# Shaping a nanobody against a gamma carbonic anhydrase family protein

The target is a bacterial protein of the gamma carbonic anhydrase family. The nanobody's site is a helical stretch near the target's C-terminus, where hydrophobic side chains lie among polar and charged ones.

Target sequence: MAIYEFEEKRPVIAATAFIHPQATVIGEVSIGERCYIGAGAIIRGDYGSISIGDGTNVQENAVLHTEPTTALEIQENVLIGHAAIVHGPGVARKGATIGMGAVVNASFDLGEHSMLAAGSLLPPRREIPACKLAMGNPARVSKEIPEQQQTINRISVEFYQELAGRCQQSLKRLDK

Starting nanobody: EVQLVESGGGLVQAGGSLRLSCVASGIIIDFVIMAWYRQPPGNERDWVATILGRFTDYADSVKGRFTVSRDNAKNTLYLQMNSLEPEDTATYYCWDYDRDIWGQGTLVTVSS

In silico complex, binder last:
């Protein structure tokens, strides 16, 4: 388990959260219930604080960090895709989706049920309105998220919440 | 080669039921996002239902009447359609989200 205290700051992790043994969690980090923190994910709250709300997933090789003395807030039921980079300060509001390989720069606000498409780069000091899709490098708000995509985003979050429980019960290391 | 083949369409009276099948080959659909769409005559394709694992969701127009399910042993996706209405008349397609692959479609005609 790679969970570290740094300068007297200790992560606080809810009992139903799953933290993969190859994930790294450092310092002032809170992780809510039913969260999934995947292999290779790095959540580093040494310069500032990071909060992760209930039901959120931080997928494999994603990186969460924030500017000195600032806060990164990830609300409930957020999806942070494989290898995404999220650099606070900022807020990803409930139900927001950050696609795989996306980059989110500081001073952001991702509205409720908004989406940043895979591989996109959101420049600093930008927001995505609720239920809107942004894409590209630099990312631009393009349109309302289609109903089927909202459904996919929501059931993907639920899938990871179930996976967190399954991993707590059934994930076993076979080598030393 | 990945293929999706729909079947089970046909003519049915309003109030009736049909079960559509989508047999997948070349992929395992257990933990793949799959969906049903329909294209009414002269219109664009509309989303009907989505499944990932045991989690499902439906368009408002079909909630409570349609059920999507999967048989992993047969690598087959189903759409159970109950209380059919003339407005459900369409060609129904199954879709693989990740690969963006569609089946050929199966026609459902609901007569009044």
């Amino acid at each position: 388990m790679a969970i570290y205290e740094f300068e007297e700051k200790r992560p606080v992790i809810a009992a139903t959260a799953f933290i993969h043994p190859q994930a790294t969690v450092i310092g002032e980090v809170s992780i809510g219930e039913r969260c999934y923190i995947g292999a290779g994910a790095i959540i580093r709250g040494d310069y500032g604080s990071i909060s992760i709300g209930d039901g959120t997933n931080v997928q494999e090789n994603a990186v969460l960090h924030t500017e000195p003395t600032t806060a990164l807030e990830i609300q409930e039921n957020v999806l942070i895709g494989h290898a995404a980079i999220v650099h606070g300060p900022g807020v990803a509001r409930k139900g927001a989706t950050i696609g795989m390989g996306a980059v989110v720069n500081a001073s952001f606000d991702l509205g409720e049920h908004s989406m940043l498409a895979a591989g996109s780069l959101l420049p600093p000091r930008r927001e995505i309105p609720a239920c809107k899709l942004a894409m590209g490098n630099p990312a631009r708000v393009s349109k309302e998220i289609p109903e089927q995509q909202q459904t996919i985003n929501r059931i993907s979050v639920e899938f990871y919440q179930e996976l967190a429980g399954r991993c707590q019960q059934s994930l076993k290391r076979l080598d030393k | 080669e990945v293929q999706l083949v729909e079947s089970g369409g046909g003519l049915v009276q309003a109030g009736g039921s049909l079960r559509l099948s989508c047999v997948a080959s070349g992929i395992i659909i257990d933990f793949v996002i799959m969906a049903w769409y329909r294209q009414p005559p002269g219109n664009e394709r509309d989303w009907v239902a989505t499944i990932l694992g045991r989690f499902t969701d439906y368009a408002d127009s079909v909630k409570g009447r349609f059920t999507v399910s999967r048989d992993n042993a047969k690598n087959t996706l189903y759409l159970q359609m109950n209380s059919l209405e003339p407005e459900d008349t369409a060609t129904y397609y199954c879709w693989d989200y990740d690969r963006d692959i569609w089946g050929q479609g199966t026609l459902v005609t609901v007569s009044s």

All structures and binding effects described here come from computational prediction, not from measurement. Residues are numbered sequentially along each chain, not by an antibody scheme.

In the starting model, the nanobody's F31, I33, T50, L52, F55 and Y97 cover a hydrophobic patch formed by the target's I152, I155 and F159. Nanobody R54 and D57 form salt bridges with target E162 and R154, respectively, while framework residue W47 rests against target E147, Q148 and T151. Each step tests a mutation on the current lead, the best design so far, which is initially the starting nanobody.

## CDR1 and the tip of CDR2

Step 1 makes D30E in CDR1, and predicted binding is essentially unchanged. Neither acidic side chain keeps a steady contact with the target, so the extra length seems to matter little. Elsewhere, nanobody Y37 gains a hydrogen bond to target Q148, and R54 loses its packing against target E162. The mutation is not kept.

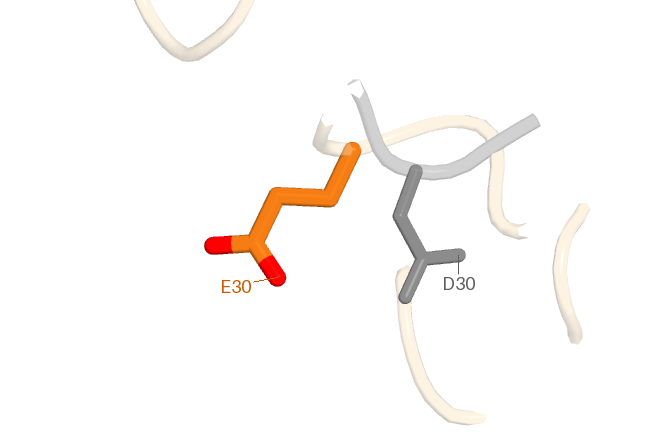
D30E, with the old side chain in gray and the new one in orange; target residues, blue in these close-ups, are too distant to be drawn here. Throughout, dashed lines are the polar contacts of just the one model drawn; the description keeps to bonds found in a majority of the models.

Step 2, I33V, reduces predicted binding. The isoleucine packs against target I152, whereas the valine variant cannot be placed on the target with confidence. Removing a methyl group may weaken a hydrophobic contact that this design relies on, and I33 stays.

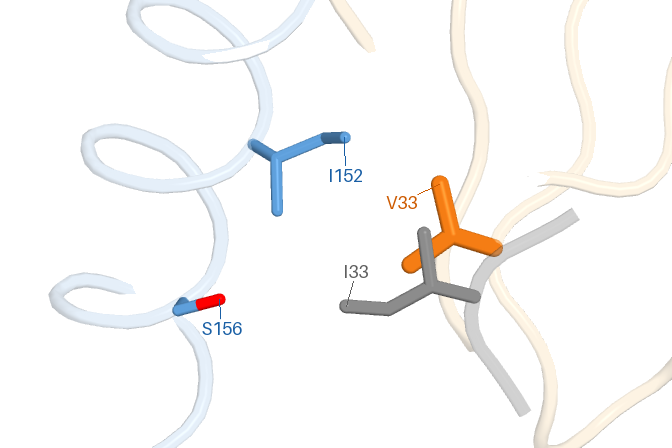
I33V beside target I152 and S156.

In step 3, R54P is predicted to destabilize the complex. The arginine lies against target E162 and pairs with its negative charge, but with proline no reliable pose emerges. Proline cannot form that salt bridge and also restricts the backbone, either of which could explain the loss. The lead retains R54.

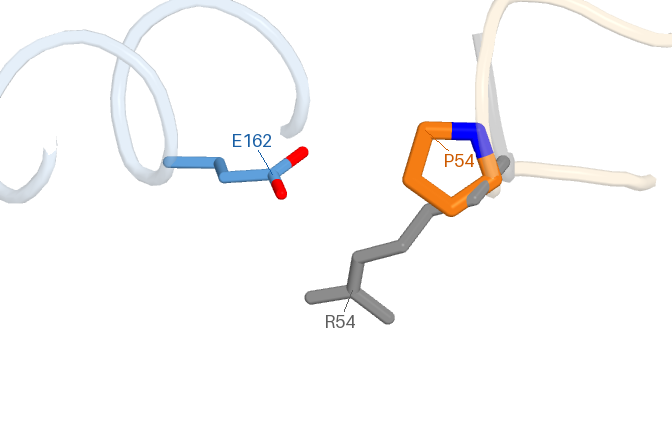
R54P with target E162.

## Around the hydrophobic patch

Step 4 introduces T50V in CDR2, and predicted binding is greatly improved. Both residues pack against target I155. Valine has nearly the shape of threonine but carries a methyl in place of the hydroxyl, which probably suits this nonpolar neighbor better. Elsewhere, nanobody Y97 gains a hydrogen bond to target Q149, while D57 loses one to target T151. The T50V design becomes the current lead.

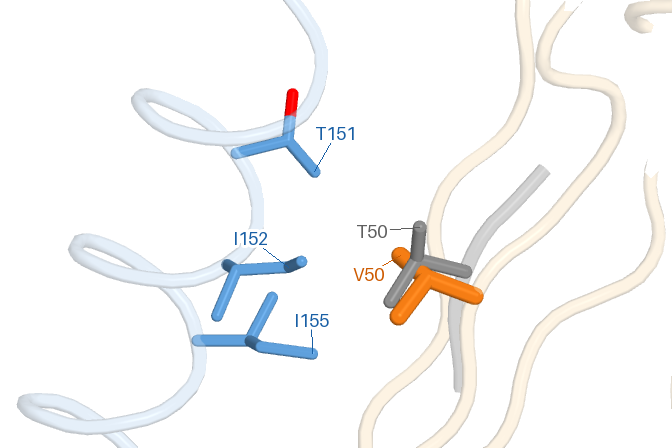
T50V among target T151, I152 and I155.

At the same position, step 5 tries V50Y, with a strongly negative predicted effect. Valine sits against target I155, but tyrosine leaves the docking uncertain. The space probably fits a compact, nonpolar side chain and has no room for an aromatic ring. V50 remains.

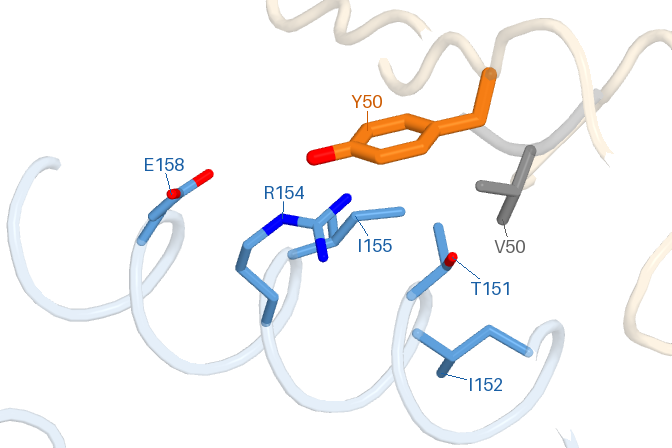
V50Y with target T151, I152, R154, I155 and E158.

Step 6 repeats I33V, now alongside V50, and predicted binding is about the same as the current lead's. This time valine packs against target I152 just as isoleucine does. The contrast with step 2 suggests that the improved interface can absorb the loss of a methyl group, so a mutation's effect can depend on its background. With nothing gained, I33 is kept.

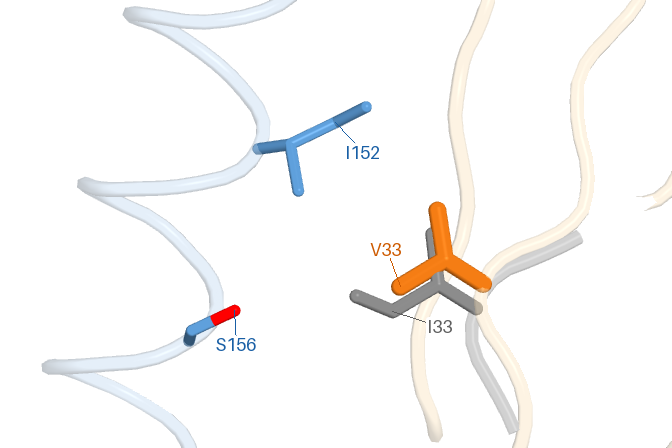
I33V in the V50 background, with target I152 and S156.

F55Y, in step 7, is predicted to destabilize the complex severely. The phenylalanine lies against target E158, F159 and E162, whereas the tyrosine variant finds no dependable binding mode. The added hydroxyl may crowd this surface or be buried without a suitable partner. The mutation is dropped.

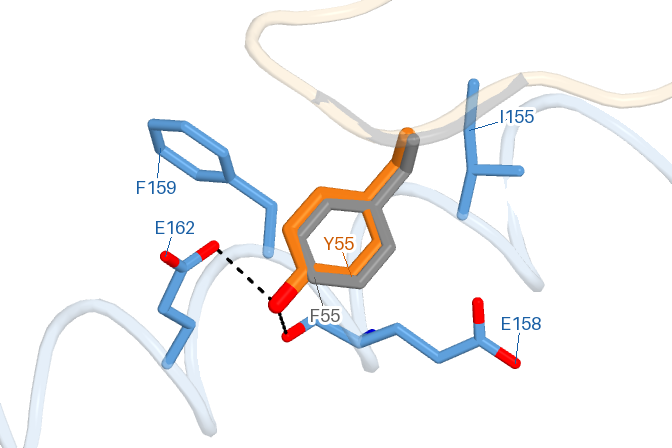
F55Y with target I155, E158, F159 and E162.

Step 8 tests I33N, and predicted binding falls sharply. Isoleucine's packing against target I152 gives way to a complex that cannot be modelled confidently. Since valine is tolerated in this same background, the likely problem is placing a polar amide against a hydrocarbon side chain. I33 again stays.

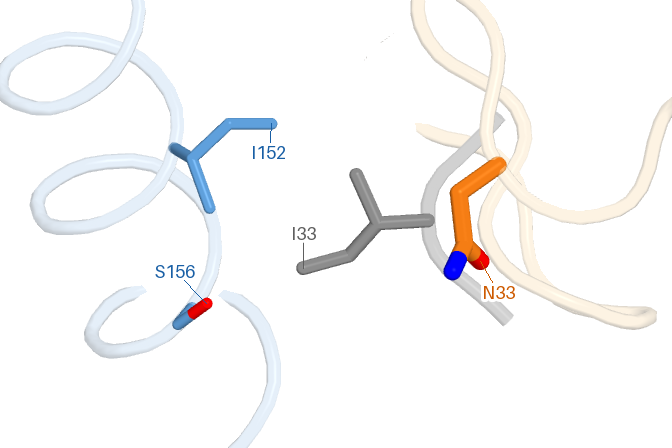
I33N next to target I152 and S156.

## Salt bridges and aromatic contacts

Step 9 reverses a charge with D57R, leaving predicted binding roughly unchanged. The aspartate packs against target T151 and forms a salt bridge with R154, while the arginine lies against target I155 and F159 in a shifted pose. Nanobody Y37 now packs against target Q148 and hydrogen-bonds to its backbone, W47 trades target E147 and Q148 for I155, and I33 loses target I152. The new contacts apparently offset the lost ones, and the lead keeps D57.

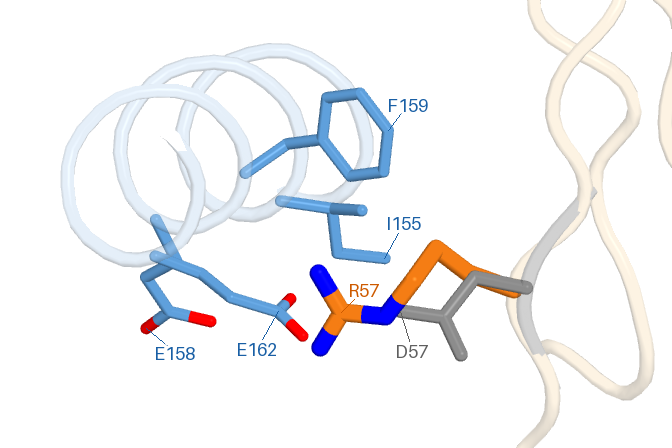
D57R, with the old binder laid onto the new pose and target I155, E158, F159 and E162 drawn.

With R54Y in step 10, the predicted effect is strongly negative. Arginine both packs against target E162 and forms a salt bridge with it, but tyrosine only grazes that residue. Two very different neutral replacements have now reduced predicted binding, which suggests that the positive charge and flexible reach of arginine matter here. R54 is retained.

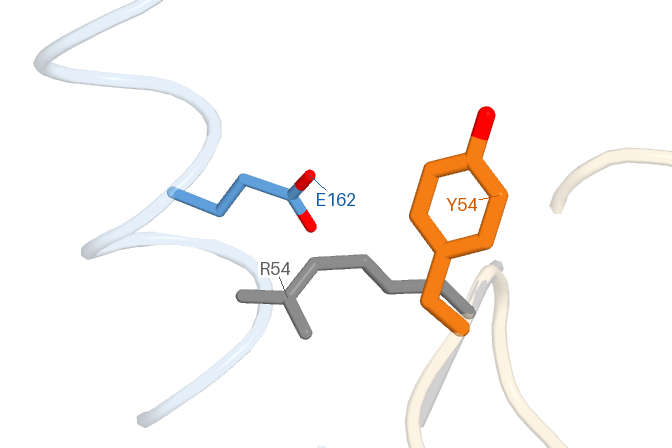
R54Y near target E162.

Step 11, F55L, makes no appreciable difference to predicted binding. Phenylalanine contacts target E158, F159 and E162, while leucine contacts I155, E158 and F159. Nanobody D60 also no longer sits close to the like-charged target E147. Taken with F55Y, this suggests that position 55 needs a well-fitting nonpolar group but not necessarily a ring. The current lead keeps F55.

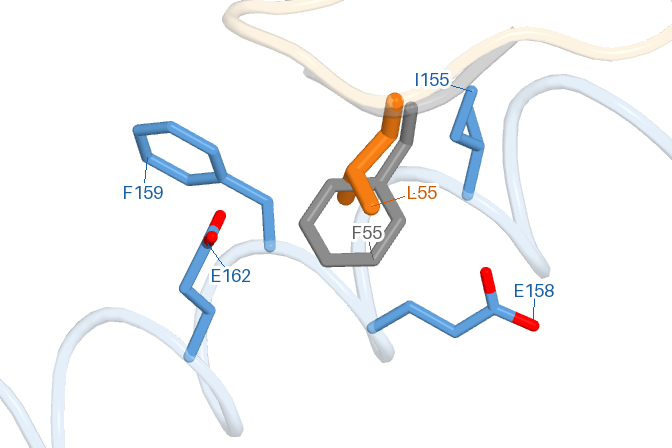
F55L against target I155, E158, F159 and E162.

Step 12 makes Y97W in CDR3, and predicted binding is greatly reduced. Both rings pack against target I152, but only tyrosine hydrogen-bonds to target Q149. Losing that bond is a plausible cause, although tryptophan's greater bulk may also contribute. Y97 stays.

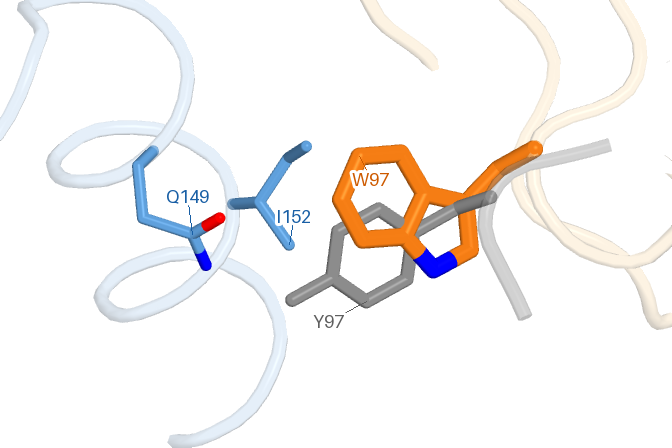
Y97W with target Q149 and I152.

## The strands of CDR2

In step 13, Y58G improves predicted binding. Neither tyrosine nor glycine makes a steady contact with the target, so the contacts do not explain the gain. Glycine might let the neighboring backbone settle differently, but that is conjecture. The T50V/Y58G design becomes the current lead.

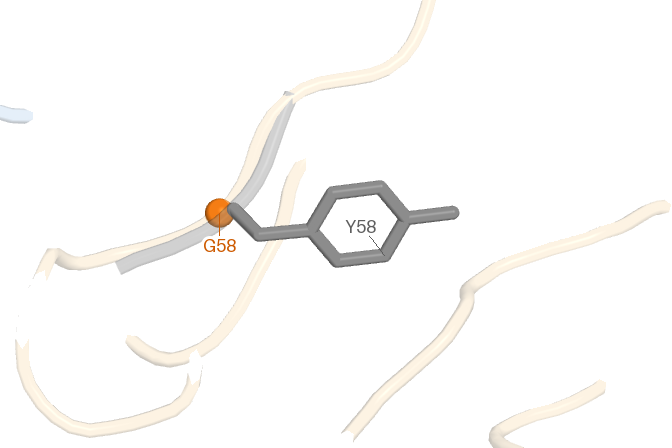
Y58G, with no target residue close enough to be drawn.

Step 14 brings in L52D, which is predicted to destabilize the complex markedly. Leucine nestles against target I155, S156 and F159, whereas the aspartate variant has no trustworthy pose. Burying a carboxylate on this mostly nonpolar surface would strip away its water with little compensation. The mutation is discarded.

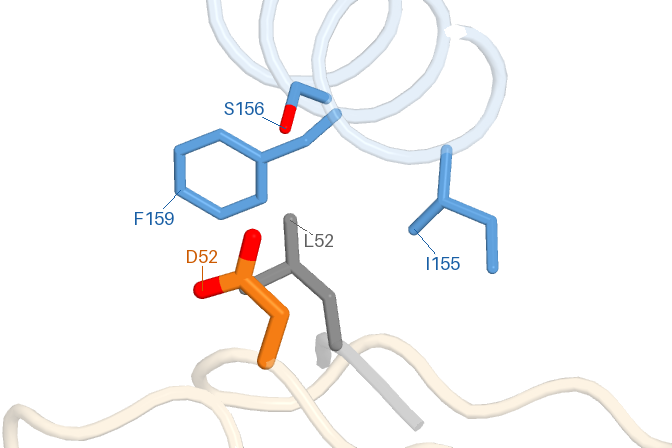
L52D with target I155, S156 and F159.

L52T follows in step 15, and predicted binding again drops steeply. In place of leucine's fit against target I155, S156 and F159, the model offers no convincing arrangement. Threonine is uncharged, so charge alone cannot account for both results. Both replacements are shorter and more polar than leucine, which points to a need for hydrophobic bulk. L52 is kept.

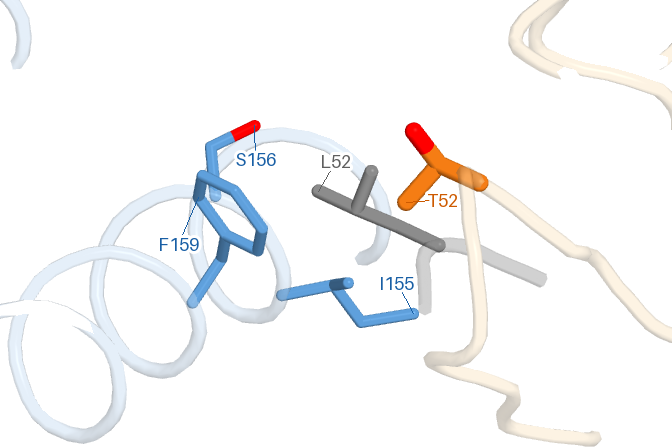
L52T beside target I155, S156 and F159.

Step 16, A59P, is predicted to stabilize the complex. Alanine and proline each only brush target E147, but the neighboring nanobody D60 no longer lies close to that glutamate. Proline may stiffen the backbone in a way that eases repulsion between the two acids. That explanation is tentative, since the same close approach disappears with F55L without a net gain. A59P is carried forward.

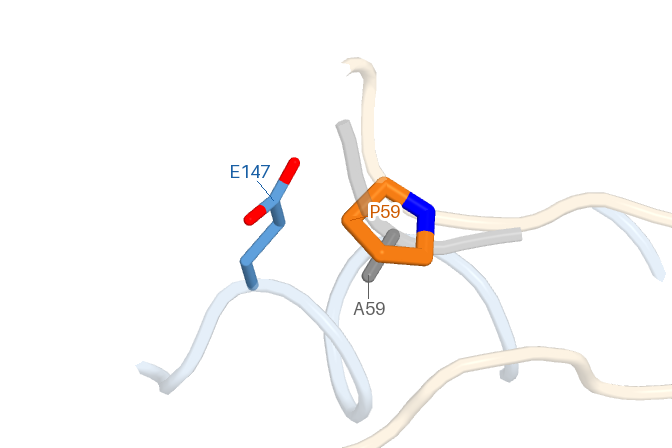
A59P near target E147.

## The assembled interface

The best design overall is T50V/Y58G/A59P. Its predicted binding is greatly improved over the starting nanobody's, and its interface is modelled with moderate confidence.

Final nanobody: EVQLVESGGGLVQAGGSLRLSCVASGIIIDFVIMAWYRQPPGNERDWVAVILGRFTDGPDSVKGRFTVSRDNAKNTLYLQMNSLEPEDTATYYCWDYDRDIWGQGTLVTVSS

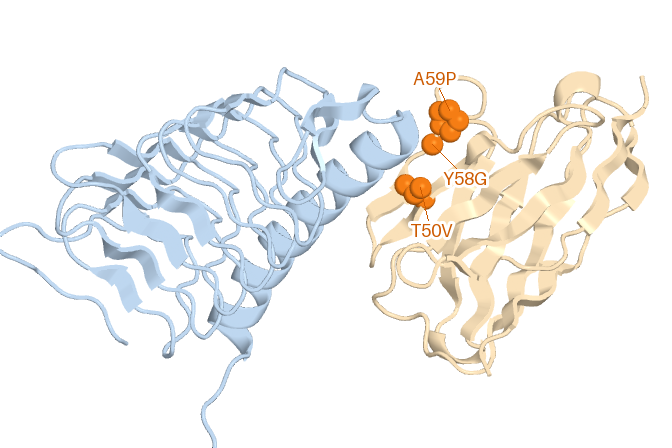
The whole final complex, with the target in pale blue, the nanobody in pale orange and the side chains that differ from the start as orange spheres.

## What this target wants from a binder

The predictions favor close-fitting nonpolar side chains over the target's I152, I155 and F159. Nanobody position 50 does best with a compact valine, which in the final model touches target T151, I152 and I155. Position 52 favors leucine, position 55 accepts phenylalanine or leucine, and position 33 favors isoleucine, with valine tolerated once V50 is present. Nanobody F31 and W47 add packing, and Y37 hydrogen-bonds to target Q148, though none of these is tested by mutation.

Around that patch, the models favor arginine at position 54 to pair with target E162, and tyrosine at position 97 to cover target I152 while hydrogen-bonding to Q149. The salt bridge from nanobody D57 to target R154 appears more negotiable. Glycine at 58 and proline at 59 improve predicted binding with little or no direct contact, so positions beside the interface also deserve attention.

The changes that the predictions argue against are short polar or charged side chains at 33 and 52, a bulky ring at 50, an added hydroxyl at 55, and replacements at 54 or 97 that give up their polar contacts with the target.